Student: The target is a STAS domain-containing protein from Amycolatopsis anabasis: MSTPGPPSSGPLLPVKPRVTVTVEHHDTTTVLATVGELDHATTPRLVDSVNLALARQPTVLILDLSGVVFMTSAGLSALVAVRRGCGKHTQLRLVVTDRILRTLHRTGLAEVFTLYPTRTHALGPNGSPG

The starting antibody Fv is: VH: QVQLQESGPGLVAPSQSLSITCTVSGFSLAKAFINWVRQPPGKGLEWLGMIAQYFPPEYNSALKSRLSISKDNSKSQVFLKMNSLHTDDTARYYCARSLSYAMAYWGQGTTLTVSS VL: DIVLTQSPASLSASVGETVTITCRASGNIDGYLAWYQQKQGKSPQLLVYYADNLADGVPSRFSGSGSGTQYSLKINSLQPEDFGSYYCQHDYEYPYTFGGGTKLEIK

In silico complex, binder last:
Amino acid sequence: MSTPGPPSSGPLLPVKPRVTVTVEHHDTTTVLATVGELDHATTPRLVDSVNLALARQPTVLILDLSGVVFMTSAGLSALVAVRRGCGKHTQLRLVVTDRILRTLHRTGLAEVFTLYPTRTHALGPNGSPG
Amino acid sequence: QVQLQESGPGLVAPSQSLSITCTVSGFSLAKAFINWVRQPPGKGLEWLGMIAQYFPPEYNSALKSRLSISKDNSKSQVFLKMNSLHTDDTARYYCARSLSYAMAYWGQGTTLTVSS
Amino acid sequence: DIVLTQSPASLSASVGETVTITCRASGNIDGYLAWYQQKQGKSPQLLVYYADNLADGVPSRFSGSGSGTQYSLKINSLQPEDFGSYYCQHDYEYPYTFGGGTKLEIK
Repeated sequence: MSTPGPPSSGPLLPVKPRVTVTVEHHDTTTVLATVGELDHATTPRLVDSVNLALARQPTVLILDLSGVVFMTSAGLSALVAVRRGCGKHTQLRLVVTDRILRTLHRTGLAEVFTLYPTRTHALGPNGSPG
Repeated sequence: QVQLQESGPGLVAPSQSLSITCTVSGFSLAKAFINWVRQPPGKGLEWLGMIAQYFPPEYNSALKSRLSISKDNSKSQVFLKMNSLHTDDTARYYCARSLSYAMAYWGQGTTLTVSS
Repeated sequence: DIVLTQSPASLSASVGETVTITCRASGNIDGYLAWYQQKQGKSPQLLVYYADNLADGVPSRFSGSGSGTQYSLKINSLQPEDFGSYYCQHDYEYPYTFGGGTKLEIK
């Protein structure tokens, strides 16, 4: 149990979430754009957003991770859980930076996912493997 | 079972272009990380480049202006093209699939001789 | 580009001896180093990845170690089948590079 410290003399700045997730719908494709850090504290926000998106039963779910600046093992575990949640009926596509691509490769997870360099590639009608 | 097999022209004249095909099986090429490596006779290994999923290829810095790597996922084939061949390009050429930091699966290699 | 310097370039040893091959990187590669064995006329085979992890099927007499810029491959109790060439390789950043190789001859 602790006592509160003295109040600050200036206005309190809003606490920014360390991750934000925004949603875009493109017909039967849903895009979740993620910005920030994926670690133990932030992954519940991503997972919650994915669960809401999957309730709409999209044919394709795109996780745009191009705004993710780094990712811990908790972030990687969350991505595996997201893939499992998509099942057979929703195709999961990830947009990743070169840094995230290398992290996935180094951890042995890259081939678990379908990875794209840009959102345009991930949205393309003819860009996915057969 | 994972297999990679290179095929190429064998003998090419200087200044011409090379095209070598790596045909793969036992894994999804669309998701794979495929490297090209060469070895001149009696010499060491030289990394040429890599192609992975839907990303642009990466290349050896010294050879980048002459190299092109591409693939056709529907045919399970990866292609290495090299322009402006020199006799120094004589080597055995390998394709290799990398997993977790390392090239775990290698083809048998195909020999290219550049000679007039 | 990161340059990997292997030593020695060649080495002869008897069956049962222990040998160590070294690989020095021109910059920090943070453990992203692999070792390959290549027997004459054959393709390279992965021995060690991420500095000290043995690949599947590699005998426990092989071991890798090192960090930063200094790395080693140790072979305990040499066997006749260990004859061949050994290469280190990094995947820390593009371009990837190989060391110059070490030829191991068994007496």

Where do they meet?

Tutor: Mainly along the target's helical stretches between D98 and V112 and its strand T114–Y116. Every structure and outcome here reflects a model's prediction, not an experiment. H: and L: mark the binder's heavy and light chains, target residues have no prefix, and numbering is sequential along each chain. Each variant modifies the template, the best design so far.

Student: H:F33 rests against L101, H105 and A110, and L:Y32 against R106. Following H:F33M and L:Y32I, how does binding compare with the template's?

Tutor: It is predicted to be far worse. Methionine keeps only H105, isoleucine just grazes R106, and the backbones of L:D91 and L:Y92 lose their hydrogen bonds to R106. New H:Y101 contacts apparently cannot compensate.

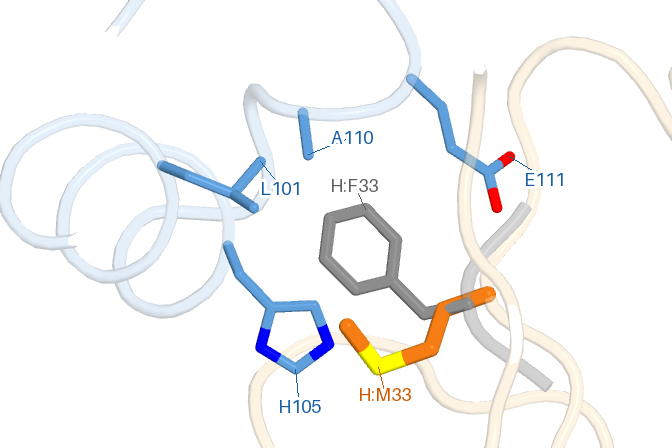
H:F33M, with the old side chain gray, the new one orange, and target residues L101, H105, A110 and E111 blue. These views use one predicted model apiece and draw its polar contacts as dashes; the text counts only contacts that most of the models share.

Student: H:F55 lies against V96, L101, L115, Y116 and P117. Imagine H:F55I together with H:F33L, replacing the ring beside H105. How would affinity compare?

Tutor: Predicted affinity is far lower. No reliable pose emerges, so greasy side chains alone may not substitute for this pair of rings.

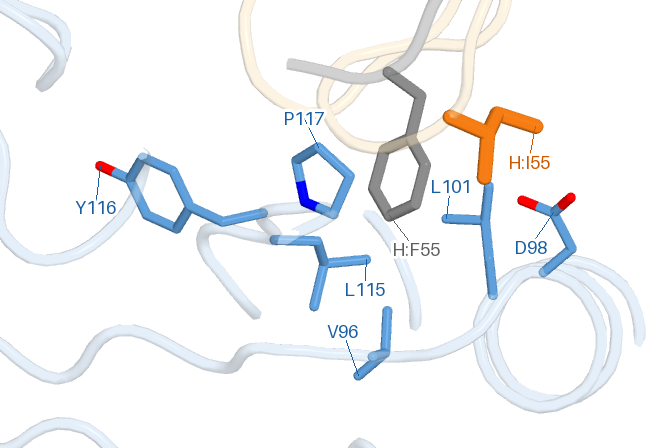
H:F55I overlaid on the template's pose, near V96, L101 and L115–P117.

Student: H:L99 only brushes H105 and E111. If we make H:L99K, do we lose affinity?

Tutor: No, modelled affinity is kept, and the template stays. Lysine just skims H105, suggesting that little packing depends on this position.

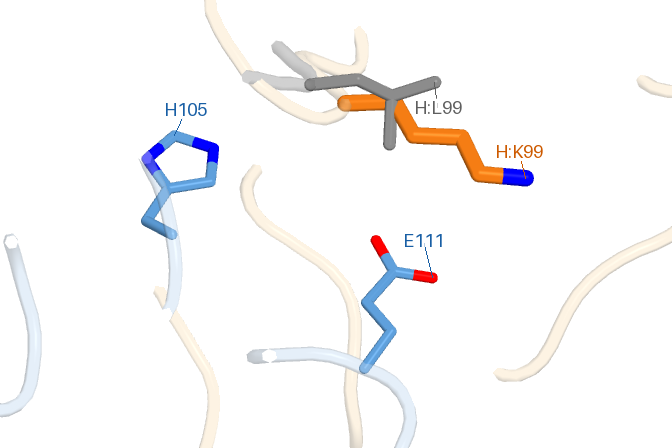
H:L99K beside H105 and E111.

Student: L:Y96 has no steady target contact. Does L:Y96V impair binding when paired with H:F33M, removing the ring from L101, H105 and A110?

Tutor: Yes, predicted binding is impaired. Valine makes no stable contact either, and methionine again holds only H105. L:D91 trades its R106 hydrogen bond for a salt bridge with R102. Lost ring packing is a plausible cause, though H:F33M is not isolated.

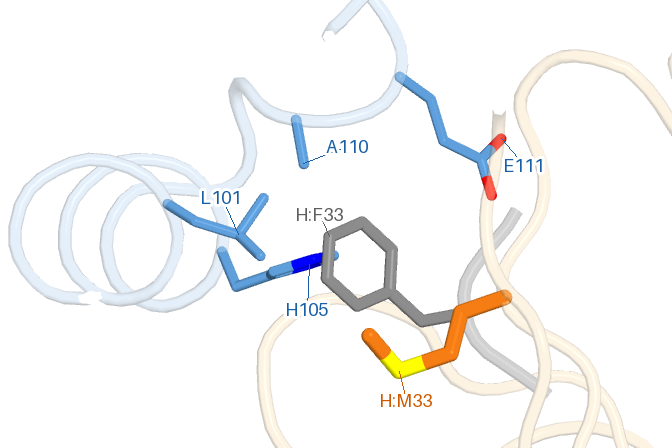
H:F33M among L101, H105, A110 and E111.

Student: H:Q53 hydrogen-bonds to the backbone of A110, F113 and L115, while H:L99 grazes H105 and E111. True or false: H:Q53Y with H:L99Y changes binding very little.

Tutor: False; computed binding deteriorates sharply, leaving no trustworthy pose. Tyrosine probably cannot reproduce the bonds of glutamine's compact amide, although bulk at H:99 could also contribute.

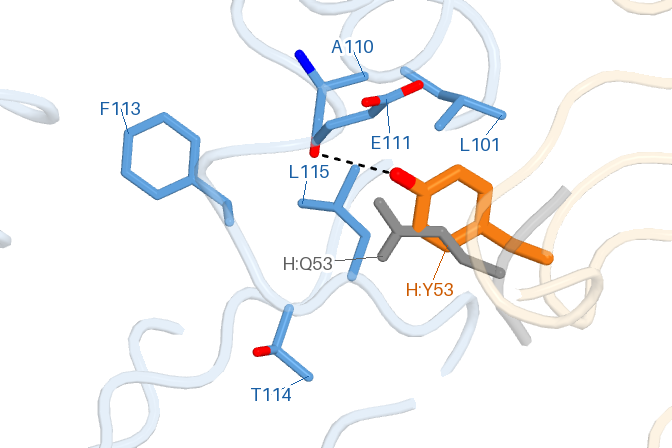
H:Q53Y near A110, F113 and L115.

Student: Tell me whether H:L99D, at that same light contact with H105 and E111, affects binding.

Tutor: It seems to: predicted binding weakens greatly, and the binder's placement becomes uncertain. Since lysine is tolerated, the trouble may be negative charge near E111.

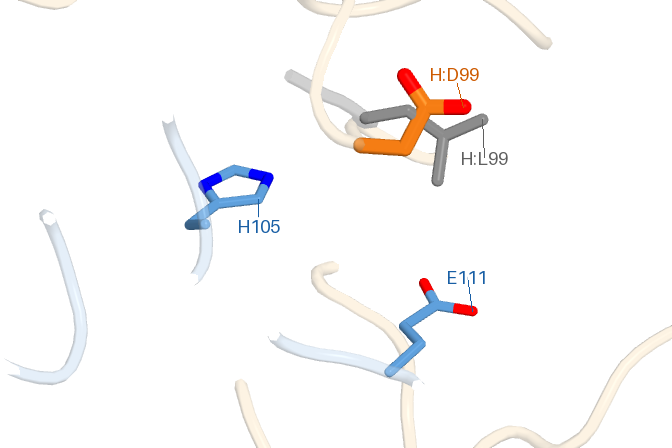
H:L99D overlaid on the template's pose, beside H105 and E111.

Student: H:K31 leans on E111. After H:K31T, how does the binder compare?

Tutor: It is expected to bind far worse. There is no dependable pose to inspect, but threonine may lack the reach or positive charge that suits E111.

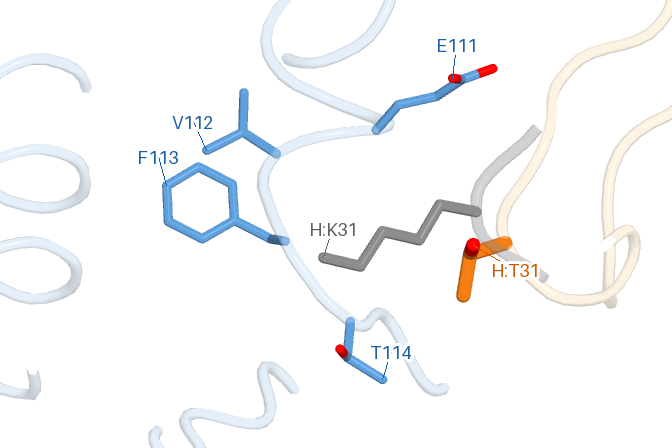
H:K31T near E111–T114.

Student: Imagine H:K31N and H:F55N, replacing the lysine on E111 and the ring on the patch around L101 and L115. What happens to affinity?

Tutor: Modelled affinity is much lower, with no convincing pose. Polar asparagine seems ill suited to that hydrophobic patch, but either replacement could be responsible.

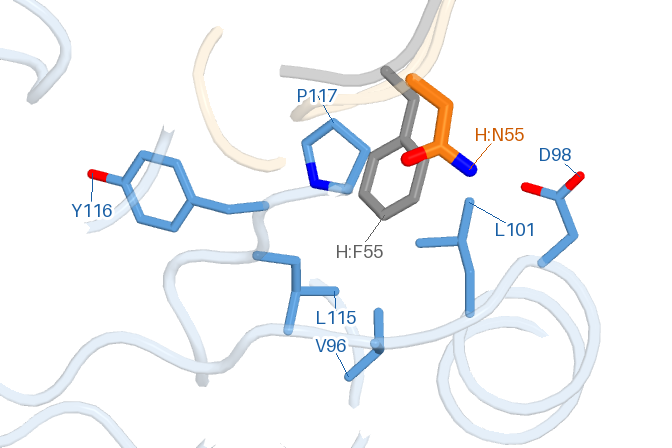
H:F55N overlaid on the template's pose, near V96, L101 and L115–P117.

Student: H:Y54 touches T114, Y116 and G127–P129, and H:F33 covers L101, H105 and A110. If we make H:F33N and H:Y54S, do we lose affinity?

Tutor: Yes, predicted affinity falls steeply, and the pose is unresolved. Two small polar residues presumably give up too much aromatic packing.

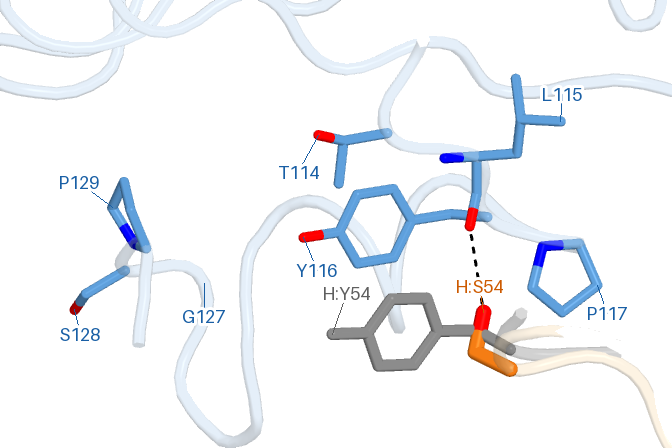
H:Y54S near T114, Y116 and G127–P129.

Student: H:Y101 lies against R106 and hydrogen-bonds to its backbone, while L:Y92 bonds to R106 through its own backbone. Does H:Y101G with L:Y92N impair binding?

Tutor: No, it improves predicted binding, and both replacements enter the template. Glycine hardly reaches H105 and R106, L:N92 keeps the backbone bond, and H:Y54 loses P129. H:S100 gains a backbone-to-backbone hydrogen bond with H105. Removing bulk may let the loop settle against the helix, but neither replacement can be credited alone.

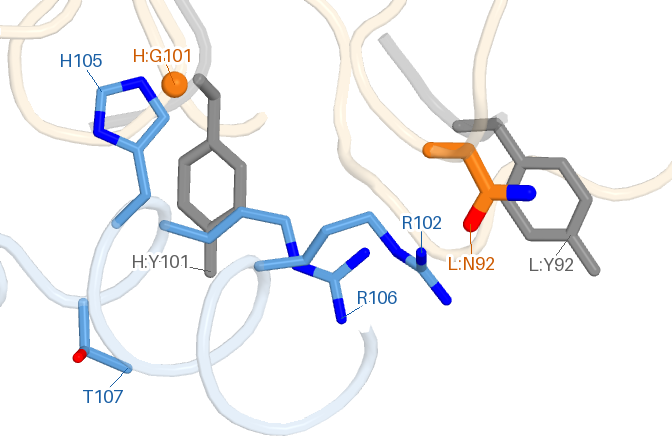
H:Y101G and L:Y92N around R102, H105, R106 and T107.

Student: H:R97 forms a salt bridge with E111, and H:Q53 holds the backbone of A110, F113 and L115. True or false: H:Q53L with H:R97S changes binding very little.

Tutor: False; modelled binding deteriorates badly, without a credible pose. Leucine's side chain cannot hydrogen-bond and serine cannot form a salt bridge, so either loss could explain it.

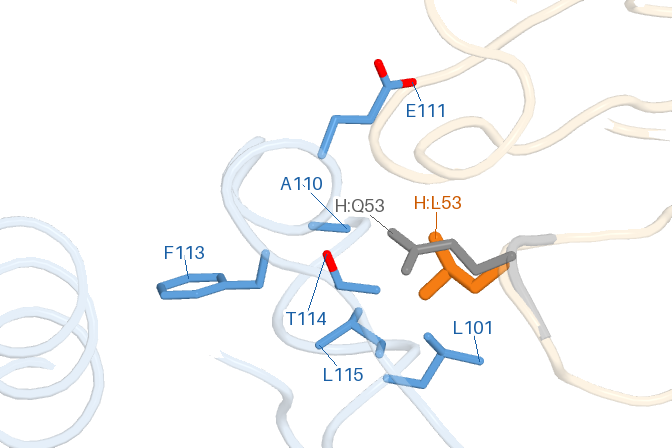
H:Q53L overlaid on the template's pose, near A110, F113 and L115.

Student: H:G101 scarcely meets H105 and R106. Tell me whether H:G101V affects binding.

Tutor: It doesn't appear to in the prediction, so glycine stays. Valine nestles against both residues, and the H:S98 backbone gains a hydrogen bond to H105. The contacts don't explain why this brings no advantage.

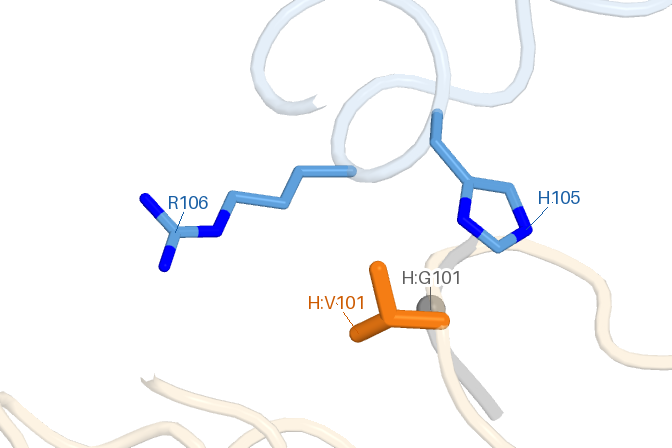
H:G101V beside H105 and R106.

Student: H:K31 contacts E111, and H:F33 spans L101, H105 and A110. Following H:K31Q and H:F33Q, how does binding compare?

Tutor: It is computed to be far worse. H:Q31 touches E111 and F113 and bonds to the E111 backbone, but H:Q33 retains only H105. H:S98 loses its H105 bond, and L:Y94 its R102 contact. The added contacts probably cannot offset the lost ring or charge.

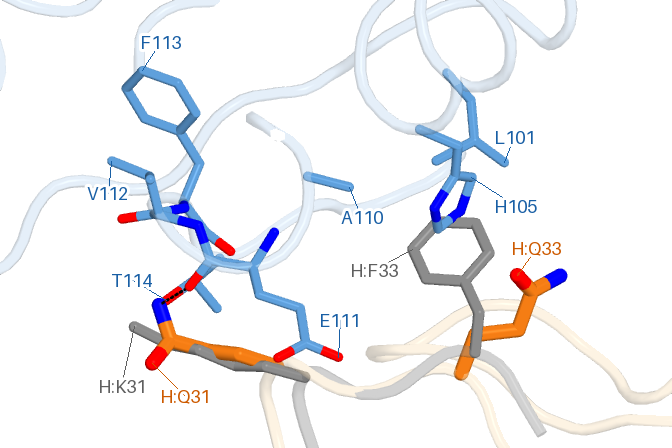
H:K31Q and H:F33Q near L101, H105, A110, E111 and F113.

Student: H:S100 bonds backbone to backbone with H105. Imagine a variant differing only by H:S100R. How would its affinity compare?

Tutor: Predicted affinity is higher, and it becomes the template. Arginine preserves that bond and reaches G108, while L:D91 gains a salt bridge with R106. Both additions plausibly help.

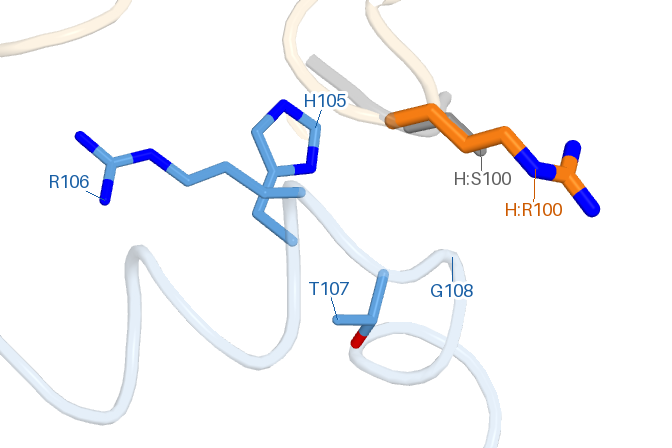
H:S100R beside H105–G108.

Student: Which design comes out best overall?

Tutor: The one carrying H:S100R, H:Y101G and L:Y92N, predicted to bind far better than the start, with a confidently modelled interface: VH: QVQLQESGPGLVAPSQSLSITCTVSGFSLAKAFINWVRQPPGKGLEWLGMIAQYFPPEYNSALKSRLSISKDNSKSQVFLKMNSLHTDDTARYYCARSLRGAMAYWGQGTTLTVSS VL: DIVLTQSPASLSASVGETVTITCRASGNIDGYLAWYQQKQGKSPQLLVYYADNLADGVPSRFSGSGSGTQYSLKINSLQPEDFGSYYCQHDNEYPYTFGGGTKLEIK

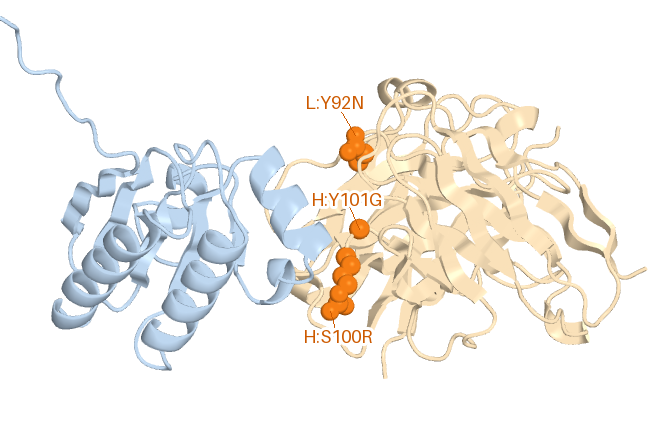
The whole final complex, with the target pale blue, the binder pale orange and side chains differing from the start as orange spheres.

Student: What does this target want from a binder?

Tutor: The predictions favor aromatic rings at H:33 and H:55 on the hydrophobic surface around L101, another at H:54 against T114 and Y116, and glutamine at H:53 to bond with the target's backbone, though that evidence comes from paired replacements. Near E111, they favor positive H:K31 and H:R97.

Along H105–G108, they prefer arginine at H:100 and accept glycine or valine at H:101, while L:Y32, L:D91 and the L:N92 backbone hold R106. They argue against giving up the rings at H:33, H:54 and H:55, replacing the H:Q53 amide, shortening H:K31 to threonine, or placing aspartate at H:99.